Biochemist: The target is an archaeal winged helix-turn-helix domain-containing protein: MGTDRDRVWAGVLRVSNEQAGFSIEEISRVCEELFGEDAPSRDTIDDTVATMIEWNVLESFGFNGGVTYYIRNDEDINP

The starting nanobody, numbered sequentially along its chain, is: QVQLQESGGGLVQAGGSLRLSCAASGSISSLFTLTWYRQAPGKQREWVATMTTGGPPVYASSVEGRFTLSRDNAKNTVYLQMNSLKPEDTAVYYCNLDQRGGEYWGQGTQVTVSS

Predicted complex (target, then binder):
Amino acid sequence: MGTDRDRVWAGVLRVSNEQAGFSIEEISRVCEELFGEDAPSRDTIDDTVATMIEWNVLESFGFNGGVTYYIRNDEDINP
Amino acid sequence: QVQLQESGGGLVQAGGSLRLSCAASGSISSLFTLTWYRQAPGKQREWVATMTTGGPPVYASSVEGRFTLSRDNAKNTVYLQMNSLKPEDTAVYYCNLDQRGGEYWGQGTQVTVSS
């Protein structure tokens, strides 16, 4: 049985299929659209994204306006 | 192009079980997310369960402990085993596959749980 972290991963996959770069707020929005009342908390999203950065599943990069953006690393990042 | 076909719905008494299938065909990525949703008449669509490639399934709180999502890779089919069914589970069940390149829906299968 999966955990809230697995819900975050599903949200990350969903948002990354739609756009190359994304923010924590966009992950949260997609999780709410996917899971409704069962969406993971913001704290869980923050923690899971930090872990994904450590595992090189996500890469962070700079942004305008102080917002951190992420991309999902995969075979197609450098086509 | 991906096509999804749900099956396994039907009429069952409360406390009973059904197994739904979502058979996928076409150009399926090695990295995809398969989700079951359900919709009862007059209600908004409700999330039921989701499985991503390589990850364990996750469930809505309303079905956790009663429903089990599993996959048969040899047949490109995902199953939703529904146990201890309740009248509140009555709905059309839809499978959804999301991958880079597109999001796809089946036509739905009716599940009716009588008291």

Structural biologist: Every structure and outcome here is computed, and none has been tested by experiment.

Biochemist: What does G55R do in the nanobody's CDR2?

Structural biologist: Predicted binding is improved. Glycine has no steady contact, whereas arginine forms a salt bridge with the target's Asp6 and lies against its Trp9. A long, positive side chain plausibly suits this pairing of acid and aromatic ring. The binder's Asn96 also gains a hydrogen bond to target Arg14. This becomes the parent sequence.

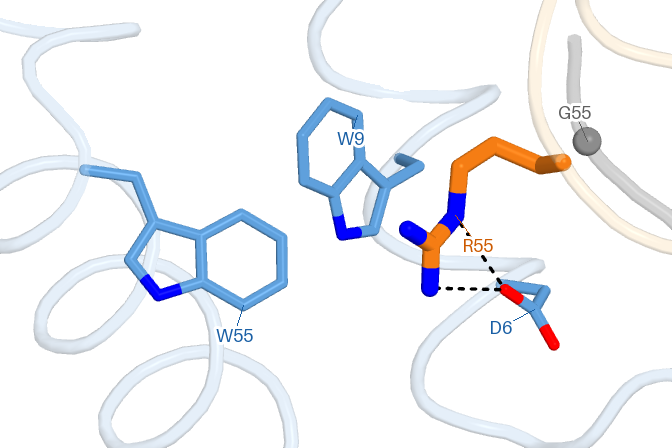
G55R beside target Asp6 and Trp9, with the old side chain gray, the new one orange and target residues blue. Here and below, any dashes link polar atoms that lie close in one sampled model; some don't hold up in repeat predictions, and the text doesn't count them.

Biochemist: How about P56I in CDR2 with R100Q in CDR3?

Structural biologist: That candidate ranks far lower. In the parent, Pro56 rests on target Gly2 and Asp6, and Arg100 hydrogen-bonds to target Ser16 and Asn17. The mutant cannot be placed reliably, and neither mutation can be singled out.

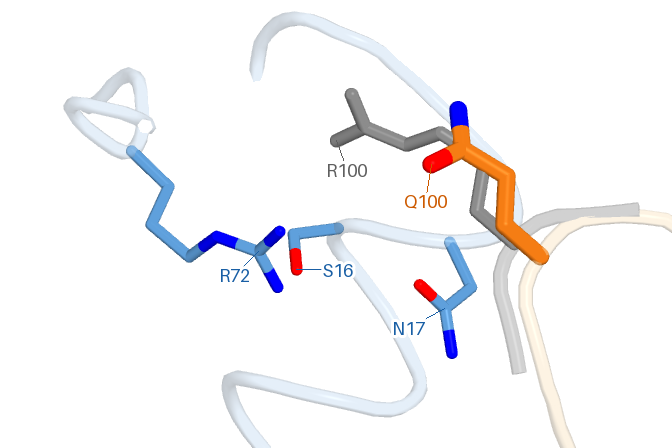
R100Q with target Ser16, Asn17 and Arg72.

Biochemist: And S30G, in CDR1?

Structural biologist: It ranks higher and is carried forward. Neither serine nor glycine touches the target steadily, and the binder's Arg100 loses its hydrogen bonds to target Ser16 and Asn17, so the contacts don't explain the gain. Glycine may let the loop settle differently.

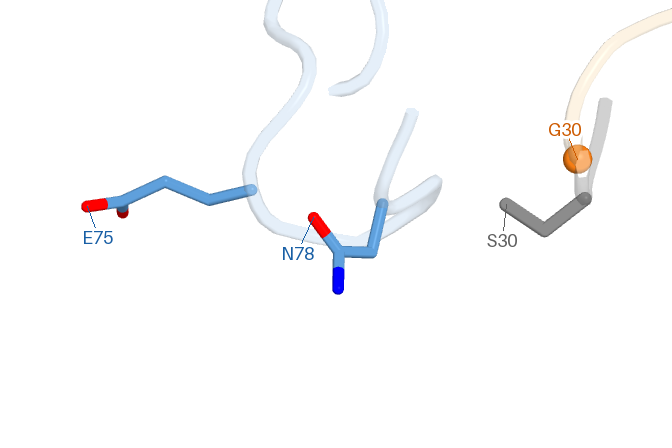
S30G with target Glu75 and Asn78.

Biochemist: What if R55E reverses the charge at binder position 55?

Structural biologist: Predicted binding is sharply reduced. Arginine's salt bridge and its packing on target Trp9 give way to an uncertain binding pose. Glutamate would bring a negative charge toward target Asp6, which probably repels it.

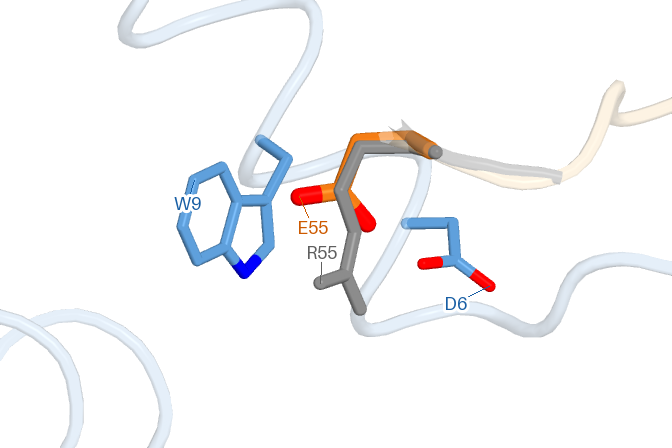
R55E, laid onto the parent's pose, with target Asp6 and Trp9.

Biochemist: Does R55M, long but uncharged, differ?

Structural biologist: It also ranks far below the parent. Methionine lies against target Asp6 and Trp9 but cannot form the salt bridge, suggesting that packing alone is insufficient. The binder's Trp47 and Tyr59 also lose contact with target Leu34 and Met1, respectively.

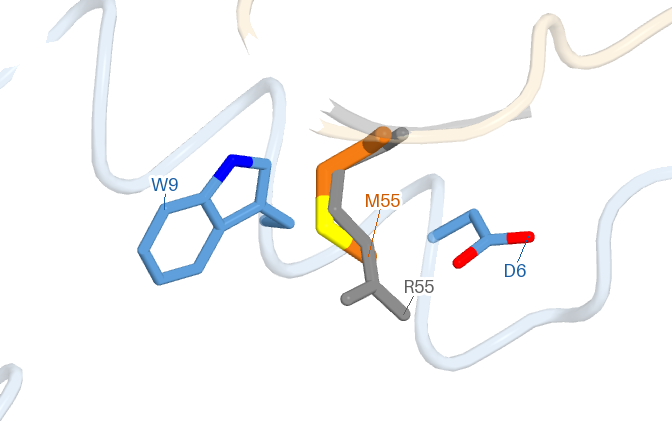
R55M with target Asp6 and Trp9.

Biochemist: And a branched side chain, with R55I?

Structural biologist: This is predicted to weaken binding greatly. Isoleucine reaches the same two target residues, again with no charge to offer the aspartate. Next door, the binder's Pro56 slips off target Asp6.

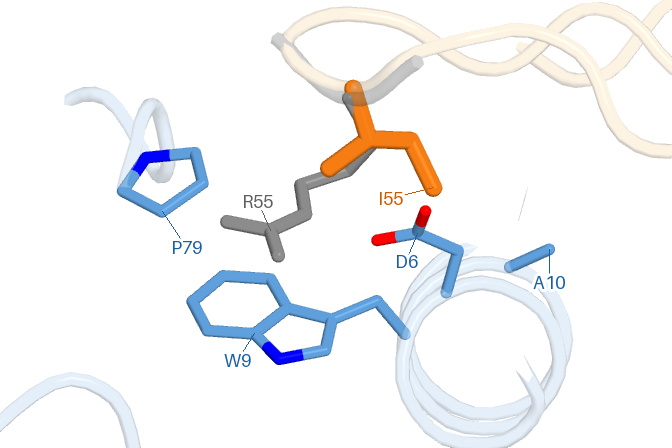
R55I with target Asp6, Trp9 and Ala10.

Biochemist: What happens with P56G in CDR2?

Structural biologist: The candidate ranks much lower. Proline sits against target Asp6, while glycine only grazes it. Swapping the most constrained backbone for the most flexible may also loosen the loop that presents Arg55.

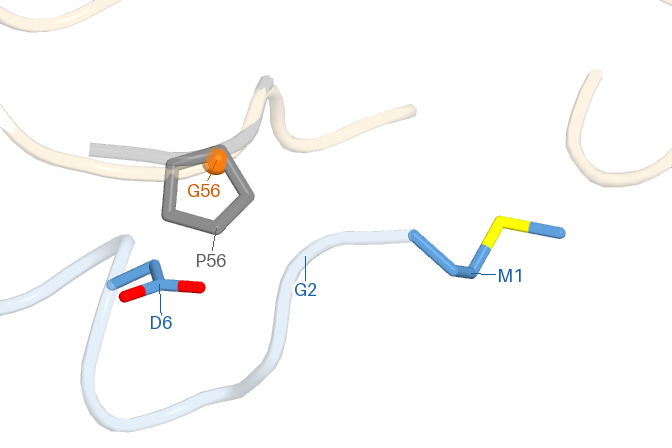
P56G with target Met1, Gly2 and Asp6.

Biochemist: Suppose R55D and P56N come together?

Structural biologist: Predicted binding is heavily reduced. Asn56 keeps proline's contact with target Asp6, but Asp55 has no lasting contact where arginine had a salt bridge and packing. Charge repulsion would fit the glutamate result, though the proline's loss could contribute too.

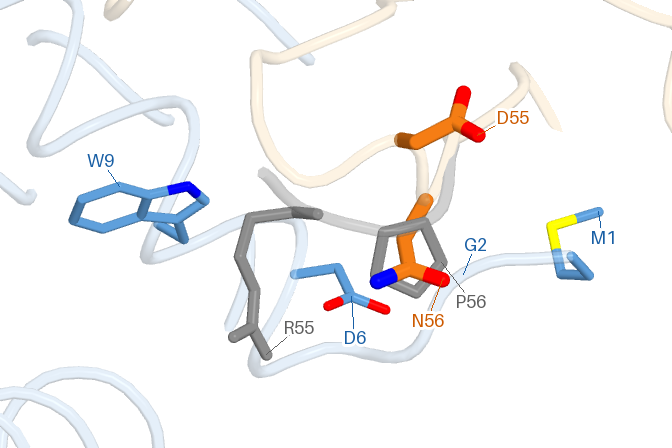
R55D and P56N with target Gly2, Asp6 and Trp9.

Biochemist: What about P56R, a second arginine in that loop?

Structural biologist: It ranks far lower. The new arginine lies against target Met1, giving up proline's contact with Asp6 and forming no salt bridge. Every candidate lacking this proline falls steeply, which suggests its shape or rigidity matters.

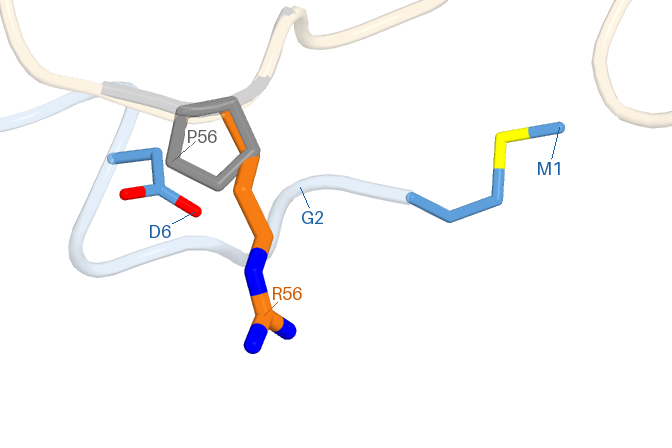
P56R with target Met1, Gly2 and Asp6.

Biochemist: How do T33S in CDR1 and Y59R in CDR2 fare?

Structural biologist: Together they are predicted to weaken binding. Thr33 packs against target Ala10 and hydrogen-bonds to Arg14, whereas serine, a methyl group smaller, just brushes Ala10 and Leu13. Arg59 keeps tyrosine's contact with target Met1 and adds a backbone hydrogen bond to Arg7. The looser fit at 33 may be the cost, but the pair doesn't isolate it.

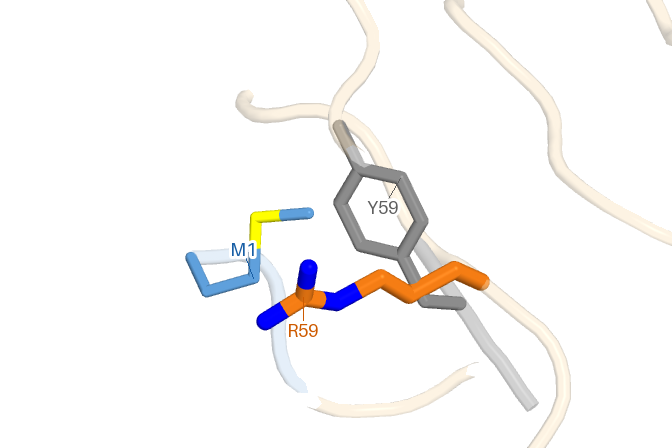
Y59R with target Met1.

Biochemist: What does R100K do in CDR3?

Structural biologist: Predicted binding is essentially unchanged, and the parent stays. Arginine forms a salt bridge with target Asp74 but also sits near the positive Arg72. Lysine has neither interaction and only skims target Asn17, so the lost attraction and repulsion may roughly cancel.

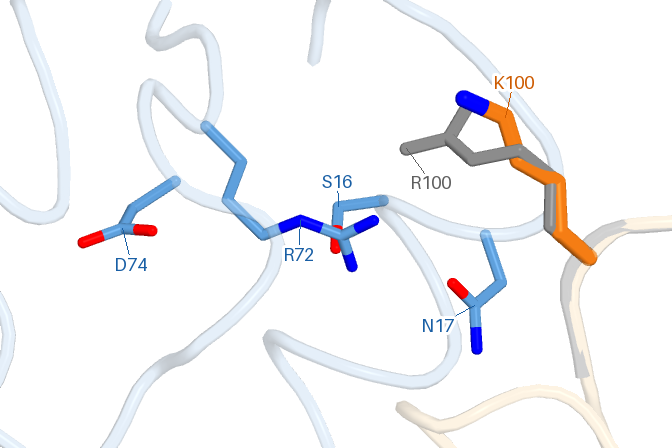
R100K with target Asn17, Arg72 and Asp74.

Biochemist: And restoring the original glycine with R55G?

Structural biologist: That ranks lower. The salt bridge to target Asp6 disappears and Trp9 is hardly touched, although the binder's Thr53 gains a backbone hydrogen bond to that tryptophan. The drop is smaller than with methionine or isoleucine, so the missing charge is probably only part of their problem.

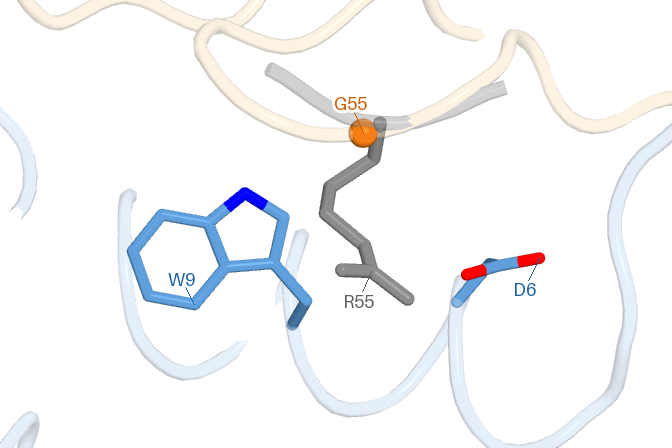
R55G with target Asp6 and Trp9.

Biochemist: What comes of T53L in CDR2?

Structural biologist: Predicted binding is reduced. Threonine grazes target Leu13, and leucine instead brushes Asn78 and Pro79 at the target's tail. The added bulk seems to find no pocket, and the binder's Thr33 loses contact with target Ala10.

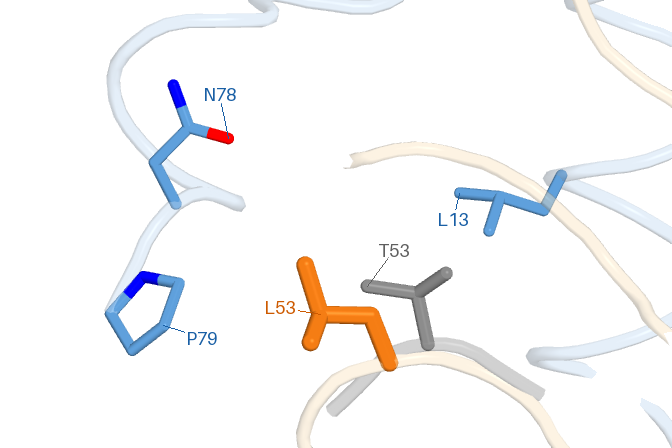
T53L with target Leu13, Asn78 and Pro79.

Biochemist: R55K keeps the positive charge. How does it compare?

Structural biologist: It ranks below the parent. Lysine retains the packing on target Trp9 but not the salt bridge with Asp6. Arginine's longer reach and flat guanidinium group probably let it engage both at once.

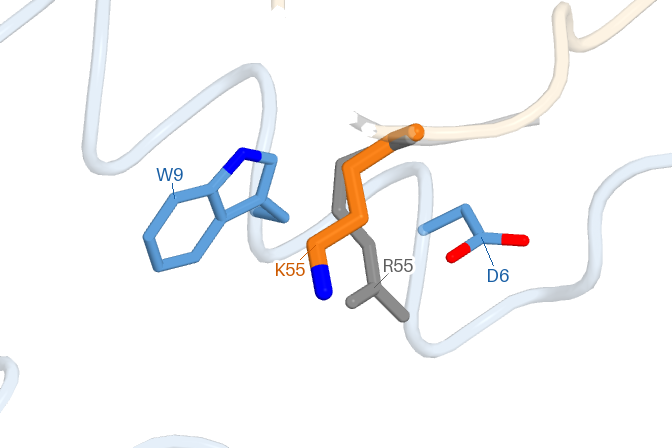
R55K with target Asp6 and Trp9.

Biochemist: What about L31I in CDR1 with T52I in CDR2?

Structural biologist: The pair is predicted to strengthen binding and joins the parent sequence. Ile31 keeps leucine's contacts with target Asp74 and Ile77 and adds Leu13 and Arg72. Thr52 touches target Ala10 and Leu13, while Ile52 lies along the helix against Asp6, Trp9 and Ala10. The binder's Arg100 also regains its hydrogen bond to the target's Ser16 backbone. Fuller nonpolar packing is a plausible cause, though neither mutation can take the credit alone.

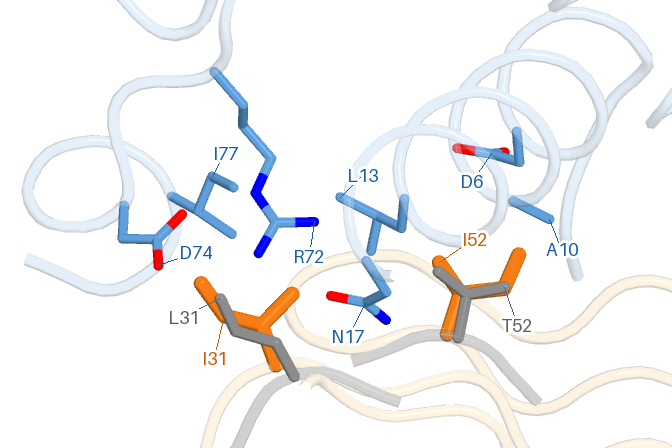
L31I and T52I with target Asp6, Ala10, Leu13, Arg72, Asp74 and Ile77.

Biochemist: And V58I, slightly enlarging a CDR2 side chain?

Structural biologist: This candidate ranks lower. Isoleucine keeps valine's contacts with target Gly2, Asp6 and Arg7 and also reaches Phe35. However, the binder's Thr33 comes off target Ala10 and its Ile52 comes off Trp9, so the extra bulk may nudge the binder out of place.

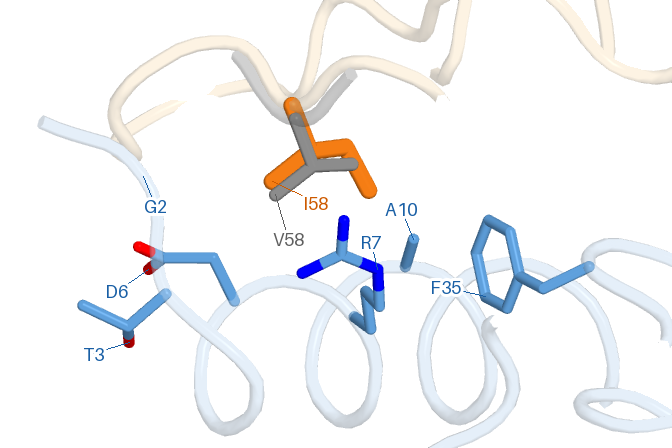
V58I with target Gly2, Asp6, Arg7 and Phe35.

Biochemist: How do I52V and P57L do together in CDR2?

Structural biologist: They reduce predicted binding. The shorter valine keeps target Ala10 but loses Asp6 and Trp9. Leu57 preserves proline's backbone hydrogen bond with target Gly2, while the binder's Tyr59 loses its bond to Arg7. Thinner packing at 52 could be responsible, but so could losing the proline.

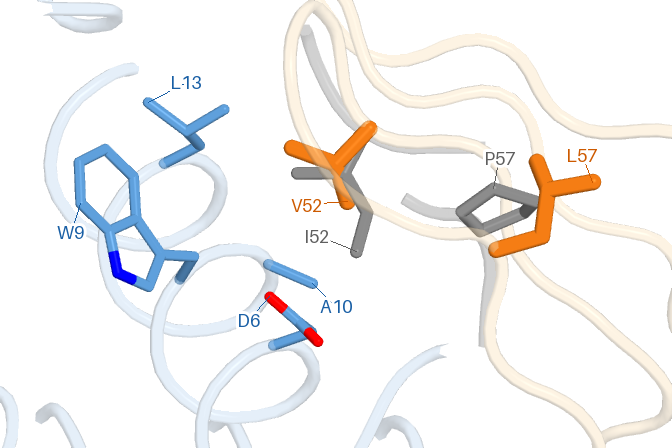
I52V and P57L with target Asp6, Trp9 and Ala10.

Biochemist: Which design comes out best overall?

Structural biologist: The one carrying S30G, L31I, T52I and G55R. It ranks far higher than the start, and its interface is predicted with confidence. Its sequence is: QVQLQESGGGLVQAGGSLRLSCAASGSISGIFTLTWYRQAPGKQREWVATMITGRPPVYASSVEGRFTLSRDNAKNTVYLQMNSLKPEDTAVYYCNLDQRGGEYWGQGTQVTVSS

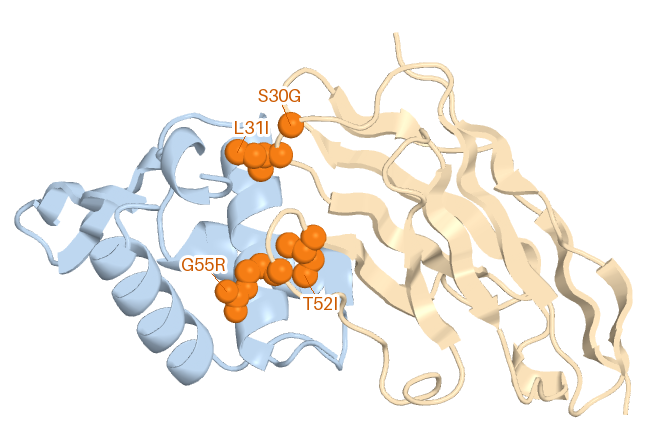
The final complex, with the target pale blue, the binder pale orange and side chains that differ from the start as orange spheres.

Biochemist: So what does this target want from a binder?

Structural biologist: The predictions favor a close fit of CDR2 along the target's N-terminal helix. The clearest preferences are binder Arg55, engaging target Asp6 and Trp9, and a rigid Pro56 against Gly2 and Asp6. They also favor glycine at binder position 30 and, as a pair, isoleucines at 31 and 52, covering the helix from Asp6 to Leu13 and the patch around Ile77.

Around these, the binder's Thr33 meets target Ala10, Val58 meets Asp6 and Arg7, and framework Trp47 lies against Arg7, Phe35 and Asp38. CDR3 supplies polar and acidic partners for target Arg14 through Asn96, Asp98 and Glu103, though no candidate varies Trp47 or these three. Binder position 100 accepts arginine or lysine.

The predictions disfavor every tested replacement of Arg55, especially acidic or hydrophobic ones, along with losing Pro56 and adding bulk at 53 or 58.